Mutating a helical minibinder against a GyrI-like protein

The surface that this binder covered lay on a GyrI-like domain-containing protein from the Terrabacteria group. It combined a helical face, a few exposed strand residues and a loop rich in polar and acidic side chains. All structures and binding effects described here were computed, and none has been tested by experiment.

Target sequence: MEFGEANVEVKSIPEMYVAYLRHIGPYAGDTALFARLFGQLFSWAGPRGLLGPDTKVVSIYQDDPGITDEERLRVDAAITVPVGTPAEGEIGTRTVPAGTYAVGHFEILPHQYSEIWQTMMGQWLPESGYQCSDGPCLEVYLNKAGDDPESTHIVELCIPVKPL

Starting binder sequence: MIEFLMSILQGDDEAILRILSKYANSGDEELEEKARRLMRALKQGDEEEFWKALDEFLNAYERYERKRRRRQ

Co-folded model of the target and the binder:
């Protein structure tokens, strides 16, 4: 199954205020890790009334795995929260700045994340007229409550970009 | 898992119960127990119990995922 150019749009993403948990080290393919990180965020946020239908659930990739040693890779599991929500314990809060992103929309099986990132970075970006700009990449989960929770992830991959 | 967390965000109790029912029949005794506890909390409208049961369910899910990956 090939992912086409029609799935990618360059657009502005507004600023987000997030609560997050950072993992340092290998993460590729580690579904138990992501379940733990997002689970911790939800268990923290729920009793505090911070979860709602407009909450965004995002993985934030701070480092390029092609450059940074695997043991130093940083990924933040994050949810959007109201501005002013205080950090607590291991849960940090911060602003993810507004920016221009190439946003790819994908519907995938759980094992295809590496494939869709490679499609964006290795196929779309080189022919797009854009280059990466500074800033982290985003993986925004758009899954809806549905009939088949284990077979399909609906996700947007966001690469910060600027014109060539 | 992400679908389950998204159903919680949307307040879609029917979707939450459907997903938990699957895990209540997973064949993993711990996960089944925690899924049923969470289902009961949701049906009873007990918010405090719901969040406690959610935490325990998610920990059991992580253990279940590690066991499942080893078998594959």
């Amino acid at each position: 199954m090939e992912f086409g150019e029609a799935n990618v749009e360059v657009k502005s993403i507004p600023e987000m205020y997030v609560a997050y948990l950072r993992h340092i080290g290998p993460y590729a393919g580690d579904t138990a890790l992501f379940a733990r990180l997002f689970g911790q965020l939800f268990s923290w946020a729920g009793p505090r009334g911070l979860l709602g239908p407009d909450t965004k659930v995002v993985s934030i990739y701070q480092d390029d795995p092609g450059i940074t040693d695997e043991e130093r890779l940083r990924v933040d599991a994050a949810i959007t929260v109201p501005v002013g929500t205080p950090a607590e314990g291991e849960i940090g809060t911060r602003t993810v700045p507004a920016g221009t992103y190439a946003v790819g929309h994908f519907e995938i099986l759980p094992h295809q994340y590496s494939e869709i990132w490679q499609t964006m970075m290795g196929q779309w970006l080189p022919e797009s007229g854009y280059q990466c700009s500074d800033g982290p990449c985003l993986e925004v989960y758009l899954n809806k409550a549905g009939d088949d929770p284990e077979s399909t992830h609906i996700v947007e991959l966001c690469i910060p970009v600027k014109p060539l | 898992m992400i679908e389950f967390l998204m159903s919680i965000l949307q307040g879609d109790d029917e979707a939450i119960l459907r997903i938990l029912s699957k895990y209540a029949n997973s064949g993993d005794e711990e996960l089944e127990e925690k899924a049923r506890r969470l289902m009961r909390a949701l049906k009873q409208g007990d918010e405090e119990e719901f969040w406690k049961a959610l935490d325990e369910f998610l920990n059991a899910y992580e253990r279940y995922e590690r066991k499942r990956r080893r078998r594959q």

In the starting model, the 72-residue binder laid its first helix across the target's Phe38, Phe42, Val57 and Tyr141. Its second helix approached the target loop running from Asn143 to Thr152, and its fourth followed the helical face from Thr31 to Pro47. Each step mutated the current lead, meaning the best design so far, and was judged against it. The starting design was the first lead.

Step 1 paired L9F with K22E, and predicted binding was greatly reduced. The binder's Leu9, in the first helix, had nestled among the target's Phe42, Leu51, Gly52 and Thr55, while Lys22 in the second helix had no lasting partner. The mutant could not be placed reliably, so crowding by the larger ring was only a conjecture. The lead was kept.

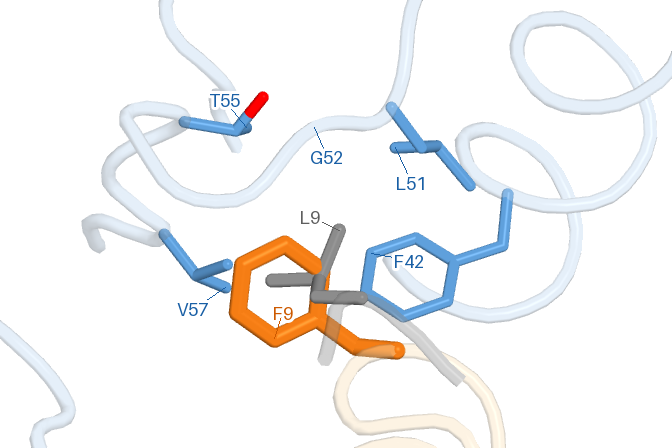
L9F beside target Phe42, Leu51, Gly52 and Thr55, with the old side chain in gray, the new one in orange and target residues in blue. Only one of the repeated predictions is pictured each time, with dashes for its possible hydrogen bonds; only those that persist from model to model count as bonds in the text.

Step 2 introduced E3R and L5I into the first helix and gave lower predicted affinity. Arg3 kept the glutamate's hydrogen bond to target Asn143 and added a salt bridge to Asp147, while Ile5 touched the same target rings as leucine, Phe38 and Phe42. However, the binder's Gln10 and Arg18 lost backbone hydrogen bonds to target Ala145 and Gly146. The new salt bridge may have come at the expense of the fit along that loop. Neither mutation was retained.

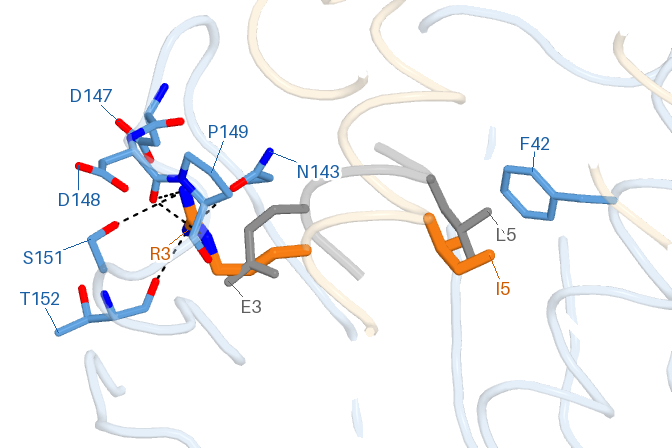
E3R and L5I with target Phe42, Asn143, Asp147 and Pro149.

With E3L and A15V in step 3, predicted binding was essentially unchanged. Leu3 gave up the hydrogen bond to target Asn143 and lay against Pro149 and His153, while Val15 in the second helix, like the alanine before it, only grazed the target loop. Nonpolar contact seemed an adequate substitute at position 3, but the lead stayed in place.

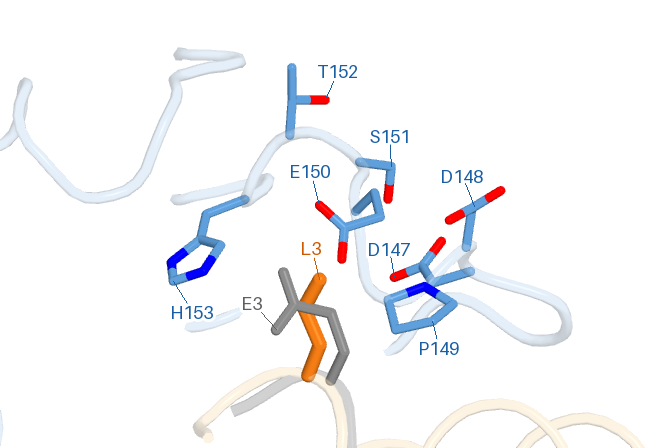
E3L near target Pro149, Thr152 and His153.

Step 4 made W51Q and E62Y in the fourth helix, and predicted affinity was much lower. The binder's Trp51 had covered target Gly46, Pro47 and Leu51; glutamine no longer reached the leucine. Tyr62 stayed beside target Ala32 and Arg36 but, being uncharged, could not keep the salt bridge to the arginine. Either loss could have mattered, and the pair was dropped.

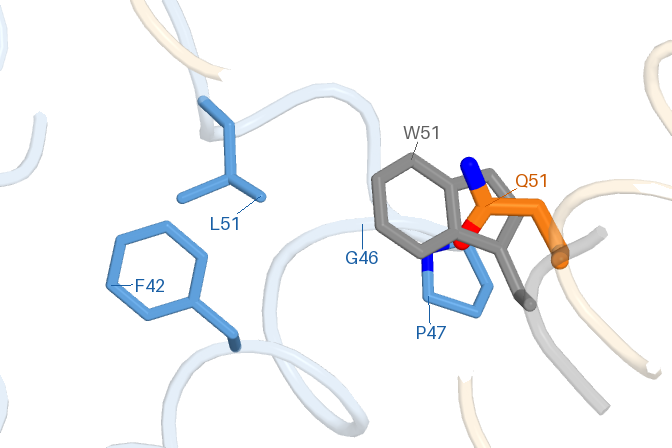
W51Q facing target Gly46, Pro47 and Leu51.

In step 5, W51Y and D55Y reduced predicted binding. Tyr51 met the same target residues as tryptophan had. One turn along, Asp55 had hydrogen-bonded to target Ser43, and Tyr55 did so through its backbone. The binder's Glu65 lost a hydrogen bond to target Thr31, but such modest differences did not clearly explain the decline. The lead was kept.

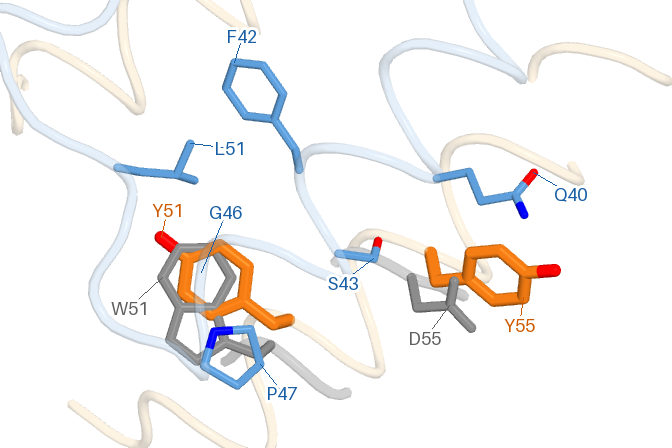
W51Y and D55Y along target Gln40, Ser43, Gly46, Pro47 and Leu51.

Q10V and E65N, in step 6, left predicted affinity about where it was. Val10, at the end of the first helix, could not replace the glutamine's hydrogen bond to the backbone of target Ala145. The shorter Asn65, in the fourth helix, lost the bond to target Thr31. These polar contacts appeared dispensable, perhaps because water could satisfy the same groups. Neither mutation was adopted.

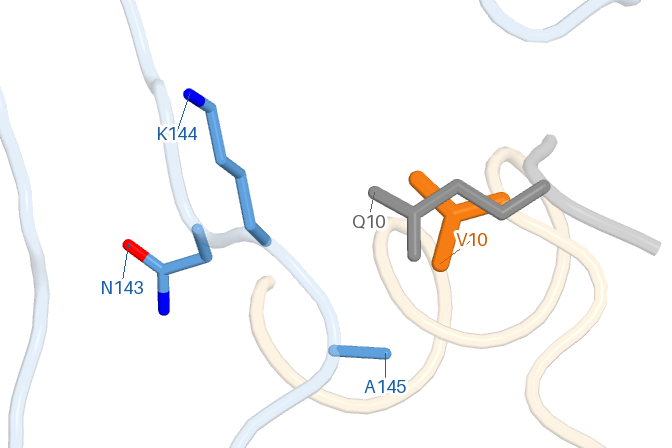
Q10V beside target Asn143, Lys144 and Ala145.

Step 7 combined E3A with N25Q, and predicted binding held steady. Ala3 merely skimmed the target loop, without the bond to Asn143, and binder position 25 had no persistent partner as either amide. That most of the Glu3 side chain could go suggested it contributed little. The lead remained the same.

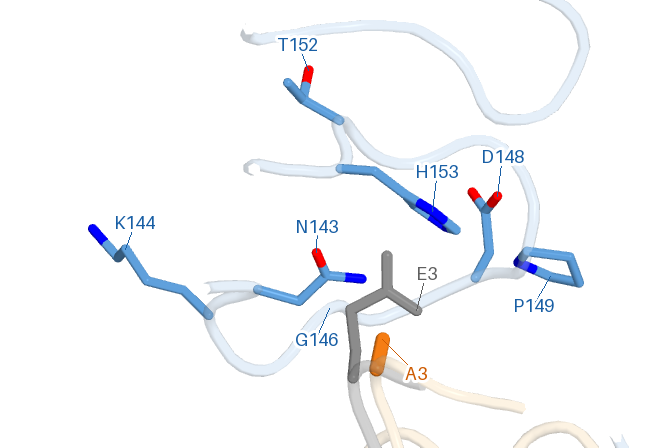
E3A near target Asn143, Lys144, Gly146 and Pro149.

For E3Q with R69K in step 8, predicted binding was again about the same. Gln3 hydrogen-bonded to target Ser151 and the backbone of Asp148 and Thr152. At the far end of the fourth helix, Lys69 kept a positive charge but lost the arginine's salt bridge to target Asp30. The effects may have cancelled, or both may have been small, and neither mutation was carried forward.

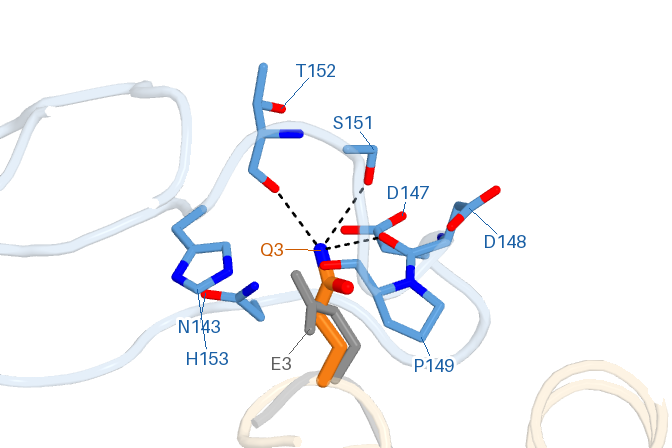
E3Q among target Asn143, Asp148, Ser151 and Thr152.

Step 9 joined L9F to I19W, and predicted affinity was far lower. Phe9 touched the same target residues as leucine, but the binder's Trp51 lost contact with target Leu51. In the second helix, Trp19 gave up the isoleucine's contact with target Pro149. Two large declines with L9F suggested that its ring fitted poorly, although it was never tried alone. The pair was discarded.

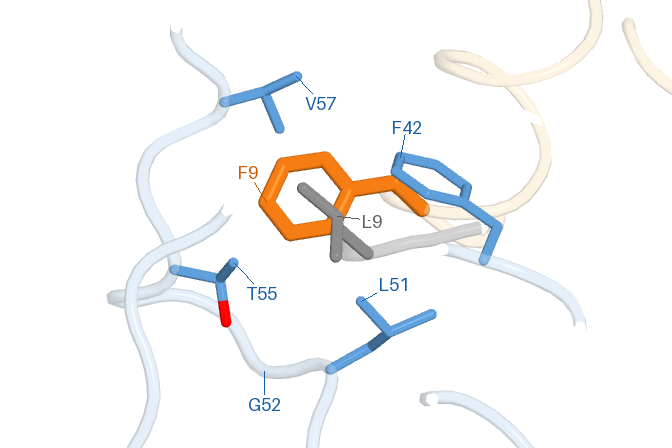
L9F against target Phe42, Leu51, Gly52 and Thr55.

Predicted binding under L9I and Y61I, the mutations of step 10, was reduced. Ile9 kept target Phe42 and Thr55 and reached Pro53, but lost Leu51 and Gly52. In the fourth helix, Ile61 lacked the tyrosine's contact with target Ala35. Isoleucine has the same size as leucine but branches closer to the backbone, so shape may have mattered at position 9. The lead was kept.

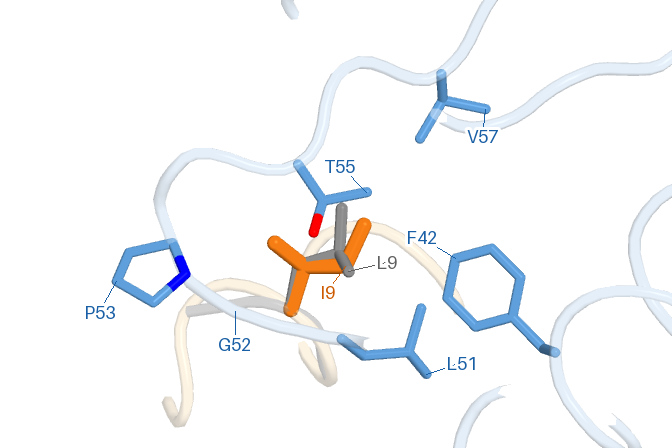
L9I with target Phe42, Leu51, Pro53 and Thr55.

Step 11 tested L5I with R69Y and lowered predicted affinity. Ile5 again preserved its contacts with target Phe38 and Phe42, whereas Tyr69 lost the salt bridge to target Asp30. The binder's Asp55 and Glu65 also lost hydrogen bonds. Since that salt bridge had disappeared without a net cost in step 8, suspicion also fell on L5I, now present in two declines. Both mutations were set aside.

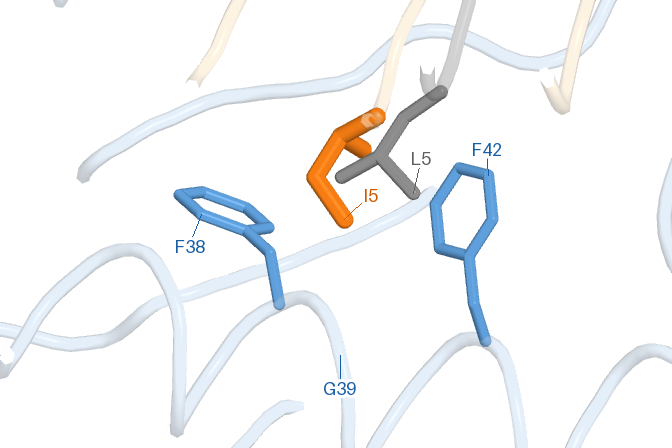
L5I beside target Phe38, Gly39 and Phe42.

In step 12, L9N and R69K reduced predicted binding. Asn9 touched target Phe42 and Thr55 but no longer Leu51 or Gly52, and Lys69 again missed the salt bridge to target Asp30. Because R69K had been tolerated in step 8, the likelier cause was a polar amide in a largely nonpolar site. The lead kept its leucine and arginine.

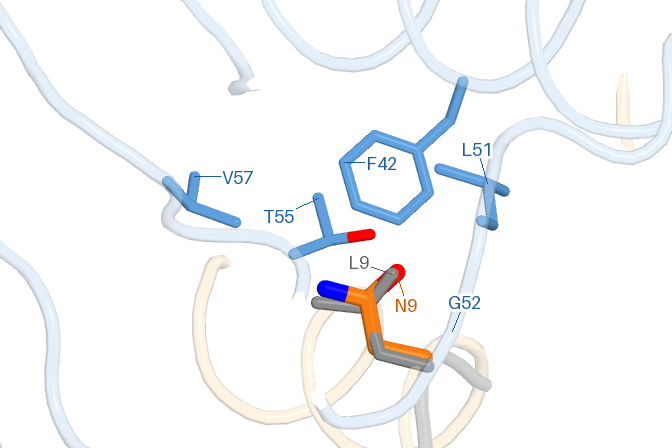
L9N among target Phe42, Leu51, Gly52 and Thr55.

Step 13 brought I2Q and Y61M, and predicted affinity was lower. Ile2, near the start of the first helix, had rested against target Tyr141, Asn143 and His153. Gln2 stayed there and hydrogen-bonded to Asn143 and His153, while Met61 lost contact with target Ala35. The new bonds may not have repaid the cost of taking an amide out of water, or the loss of Tyr61 may have dominated. Neither mutation was kept.

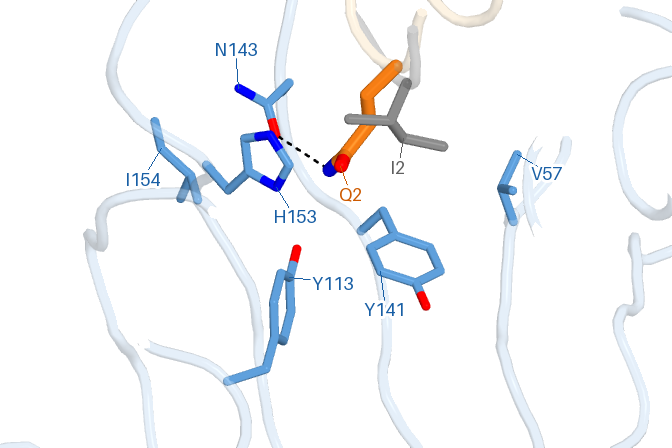
I2Q near target Tyr141, Asn143 and His153.

With I2Y and M6F in step 14, predicted binding was improved. Tyr2 lay against target Phe38, Tyr141 and His153. Phe6, one turn along, kept the methionine's contacts with target Val57 and Asn143 and added Tyr141 and Leu142. The binder's Gln10 and Arg18 lost their hydrogen bonds to the target loop, so broader aromatic packing over the strands probably outweighed those losses. The rings could not be credited separately, and both entered the new lead.

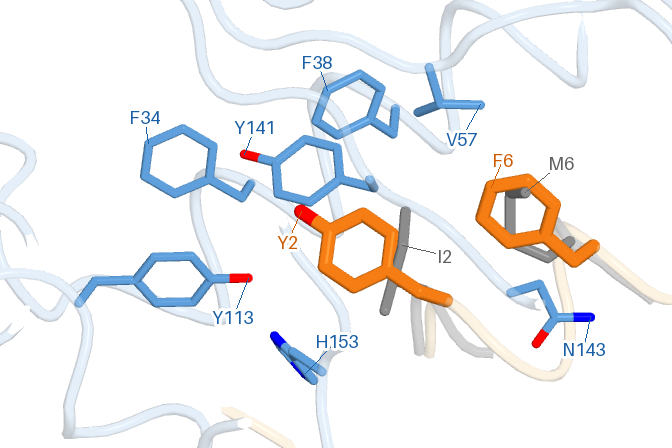
I2Y and M6F with target Phe38, Val57, Tyr141, Asn143 and His153.

Step 15 combined W51Y with L58S and gave higher predicted affinity. Tyr51 still covered target Gly46, Pro47 and Leu51, and now touched Ser43 and formed a backbone hydrogen bond with it. Ser58, like leucine, faced target Gly39. Elsewhere, the binder's Tyr2 exchanged its contact with target Phe38 for hydrogen bonds to the backbone of Leu142 and Ile154, and Phe6 left target Val57. Smaller side chains on the fourth helix may have let the binder settle differently, though W51Y had also been part of the decline in step 5. This design became the current lead.

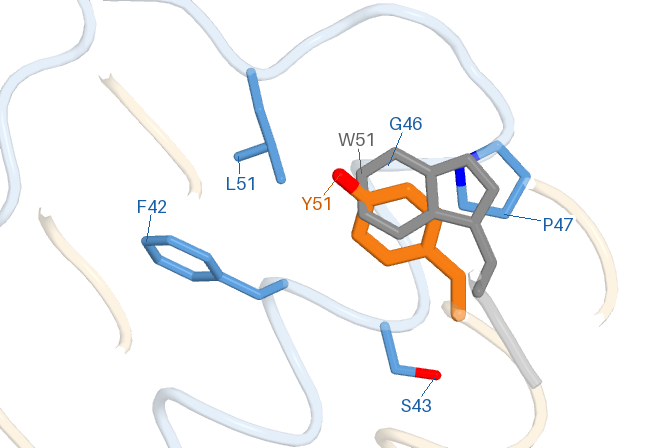
W51Y beside target Ser43, Gly46, Pro47 and Leu51.

F6W and Y51Q followed in step 16, and predicted binding was sharply reduced. In the lead, Phe6 had lain against target Tyr141, Leu142 and Asn143, and Tyr51 against Pro47 and its neighbors. No dependable arrangement of the mutant complex emerged. Tryptophan may have been too bulky at position 6, and glutamine at position 51 had already accompanied a large decline. The lead was retained.

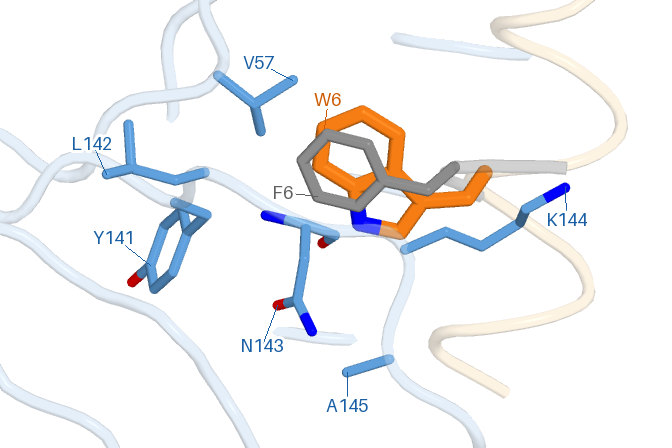
F6W near target Val57, Tyr141, Leu142 and Asn143.

Step 17 introduced A15R and D55Y, which together improved predicted binding. Where Ala15 had lacked a regular partner, arginine hydrogen-bonded to the backbone of target Lys144 and Gly146, a natural role for a long side chain that donates hydrogen bonds. Tyr55 lay against target Gln40 and Ser43, which aspartate had only brushed in the lead. The binder's Arg18 also gained a salt bridge to target Asp147. Tyr51 and Tyr55 had fared poorly together in step 5, so their value may have depended on context, or Arg15 may have supplied the gain. Both mutations were carried forward.

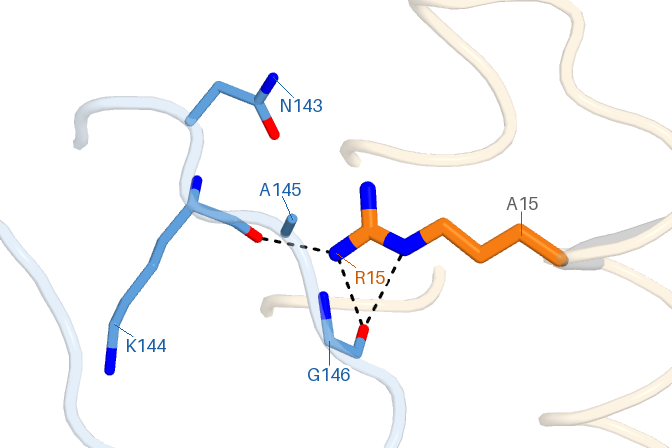
A15R alongside target Asn143, Lys144, Ala145 and Gly146.

After Y51H and E62D in step 18, predicted affinity was much lower. The model gave no trustworthy placement, so explanations were tentative. Histidine offered a smaller, more polar ring to target Pro47 and Leu51, and the shorter aspartate may have struggled to keep the salt bridge to target Arg36. The current lead stood.

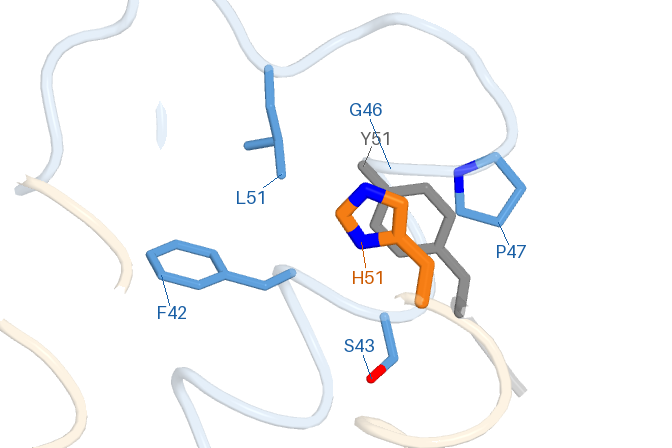
Y51H facing target Ser43, Gly46, Pro47 and Leu51.

Step 19 made F6D and N59Q, and predicted binding was reduced. Asp6 hydrogen-bonded to the backbone of target Ala145 but abandoned Tyr141 and Leu142, and the binder's Tyr2 lost its bonds to the target backbone. In the fourth helix, Gln59 failed to keep the asparagine's hydrogen bond to target Gln40. A small, charged group was probably a poor replacement for the ring at position 6. Neither mutation was adopted.

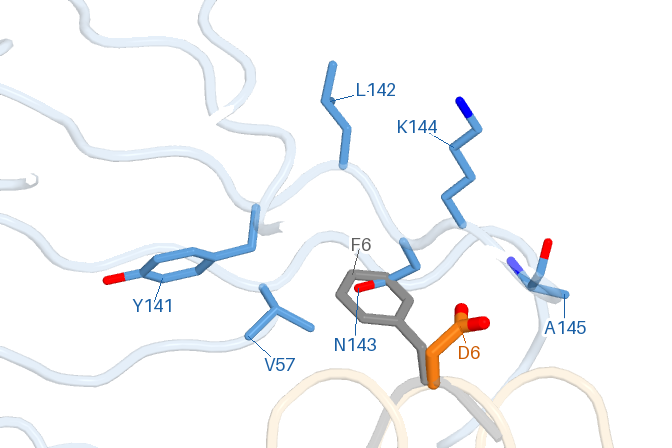
F6D near target Tyr141, Leu142, Asn143 and Ala145.

The best design overall was therefore the lead from step 17, carrying I2Y, M6F, A15R, W51Y, D55Y and L58S. Its interface was modeled with confidence, and its predicted binding was greatly improved over the start.

Final binder sequence: MYEFLFSILQGDDERILRILSKYANSGDEELEEKARRLMRALKQGDEEEFYKALYEFSNAYERYERKRRRRQ

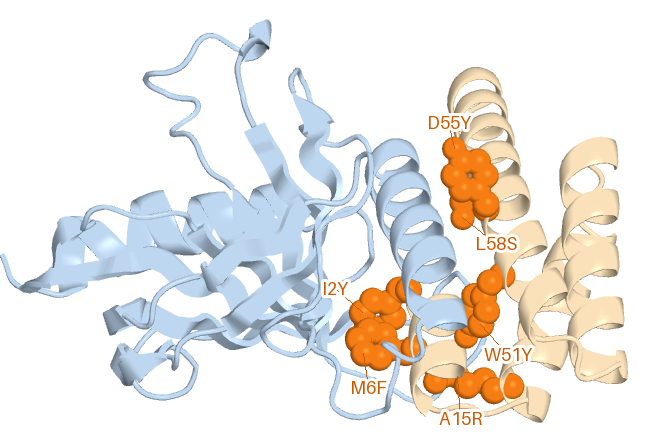
The whole final complex, with the target in pale blue, the binder in pale orange and the side chains that differ from the start as orange spheres.

Although paired mutations left individual contributions uncertain, the predictions favored a first helix that brought Tyr2 and Phe6 to the target strands around Tyr141, with Leu5 and Leu9 against target Phe42. Every design that replaced either leucine had lower predicted affinity, as did those with Gln2, Asp6 or Trp6. On the second helix, the favored design offered Arg15 to the backbone of the target loop and Arg18 to its Asp147. Binder position 3 tolerated alanine, leucine and glutamine, and the hydrogen bonds of Gln10 and Glu65 seemed optional.

Along the fourth helix, the predictions favored tyrosine or tryptophan at position 51 over target Pro47 and Leu51, and argued against glutamine or histidine there. Tyr55 and a small Ser58 suited the best design. Tyr61 beside target Ala35 and Glu62 paired with target Arg36 appeared worth preserving. Above all, the predictions favored well-fitted nonpolar and aromatic side chains at the center of this interface and disfavored trading them for polar groups, even ones that formed new hydrogen bonds.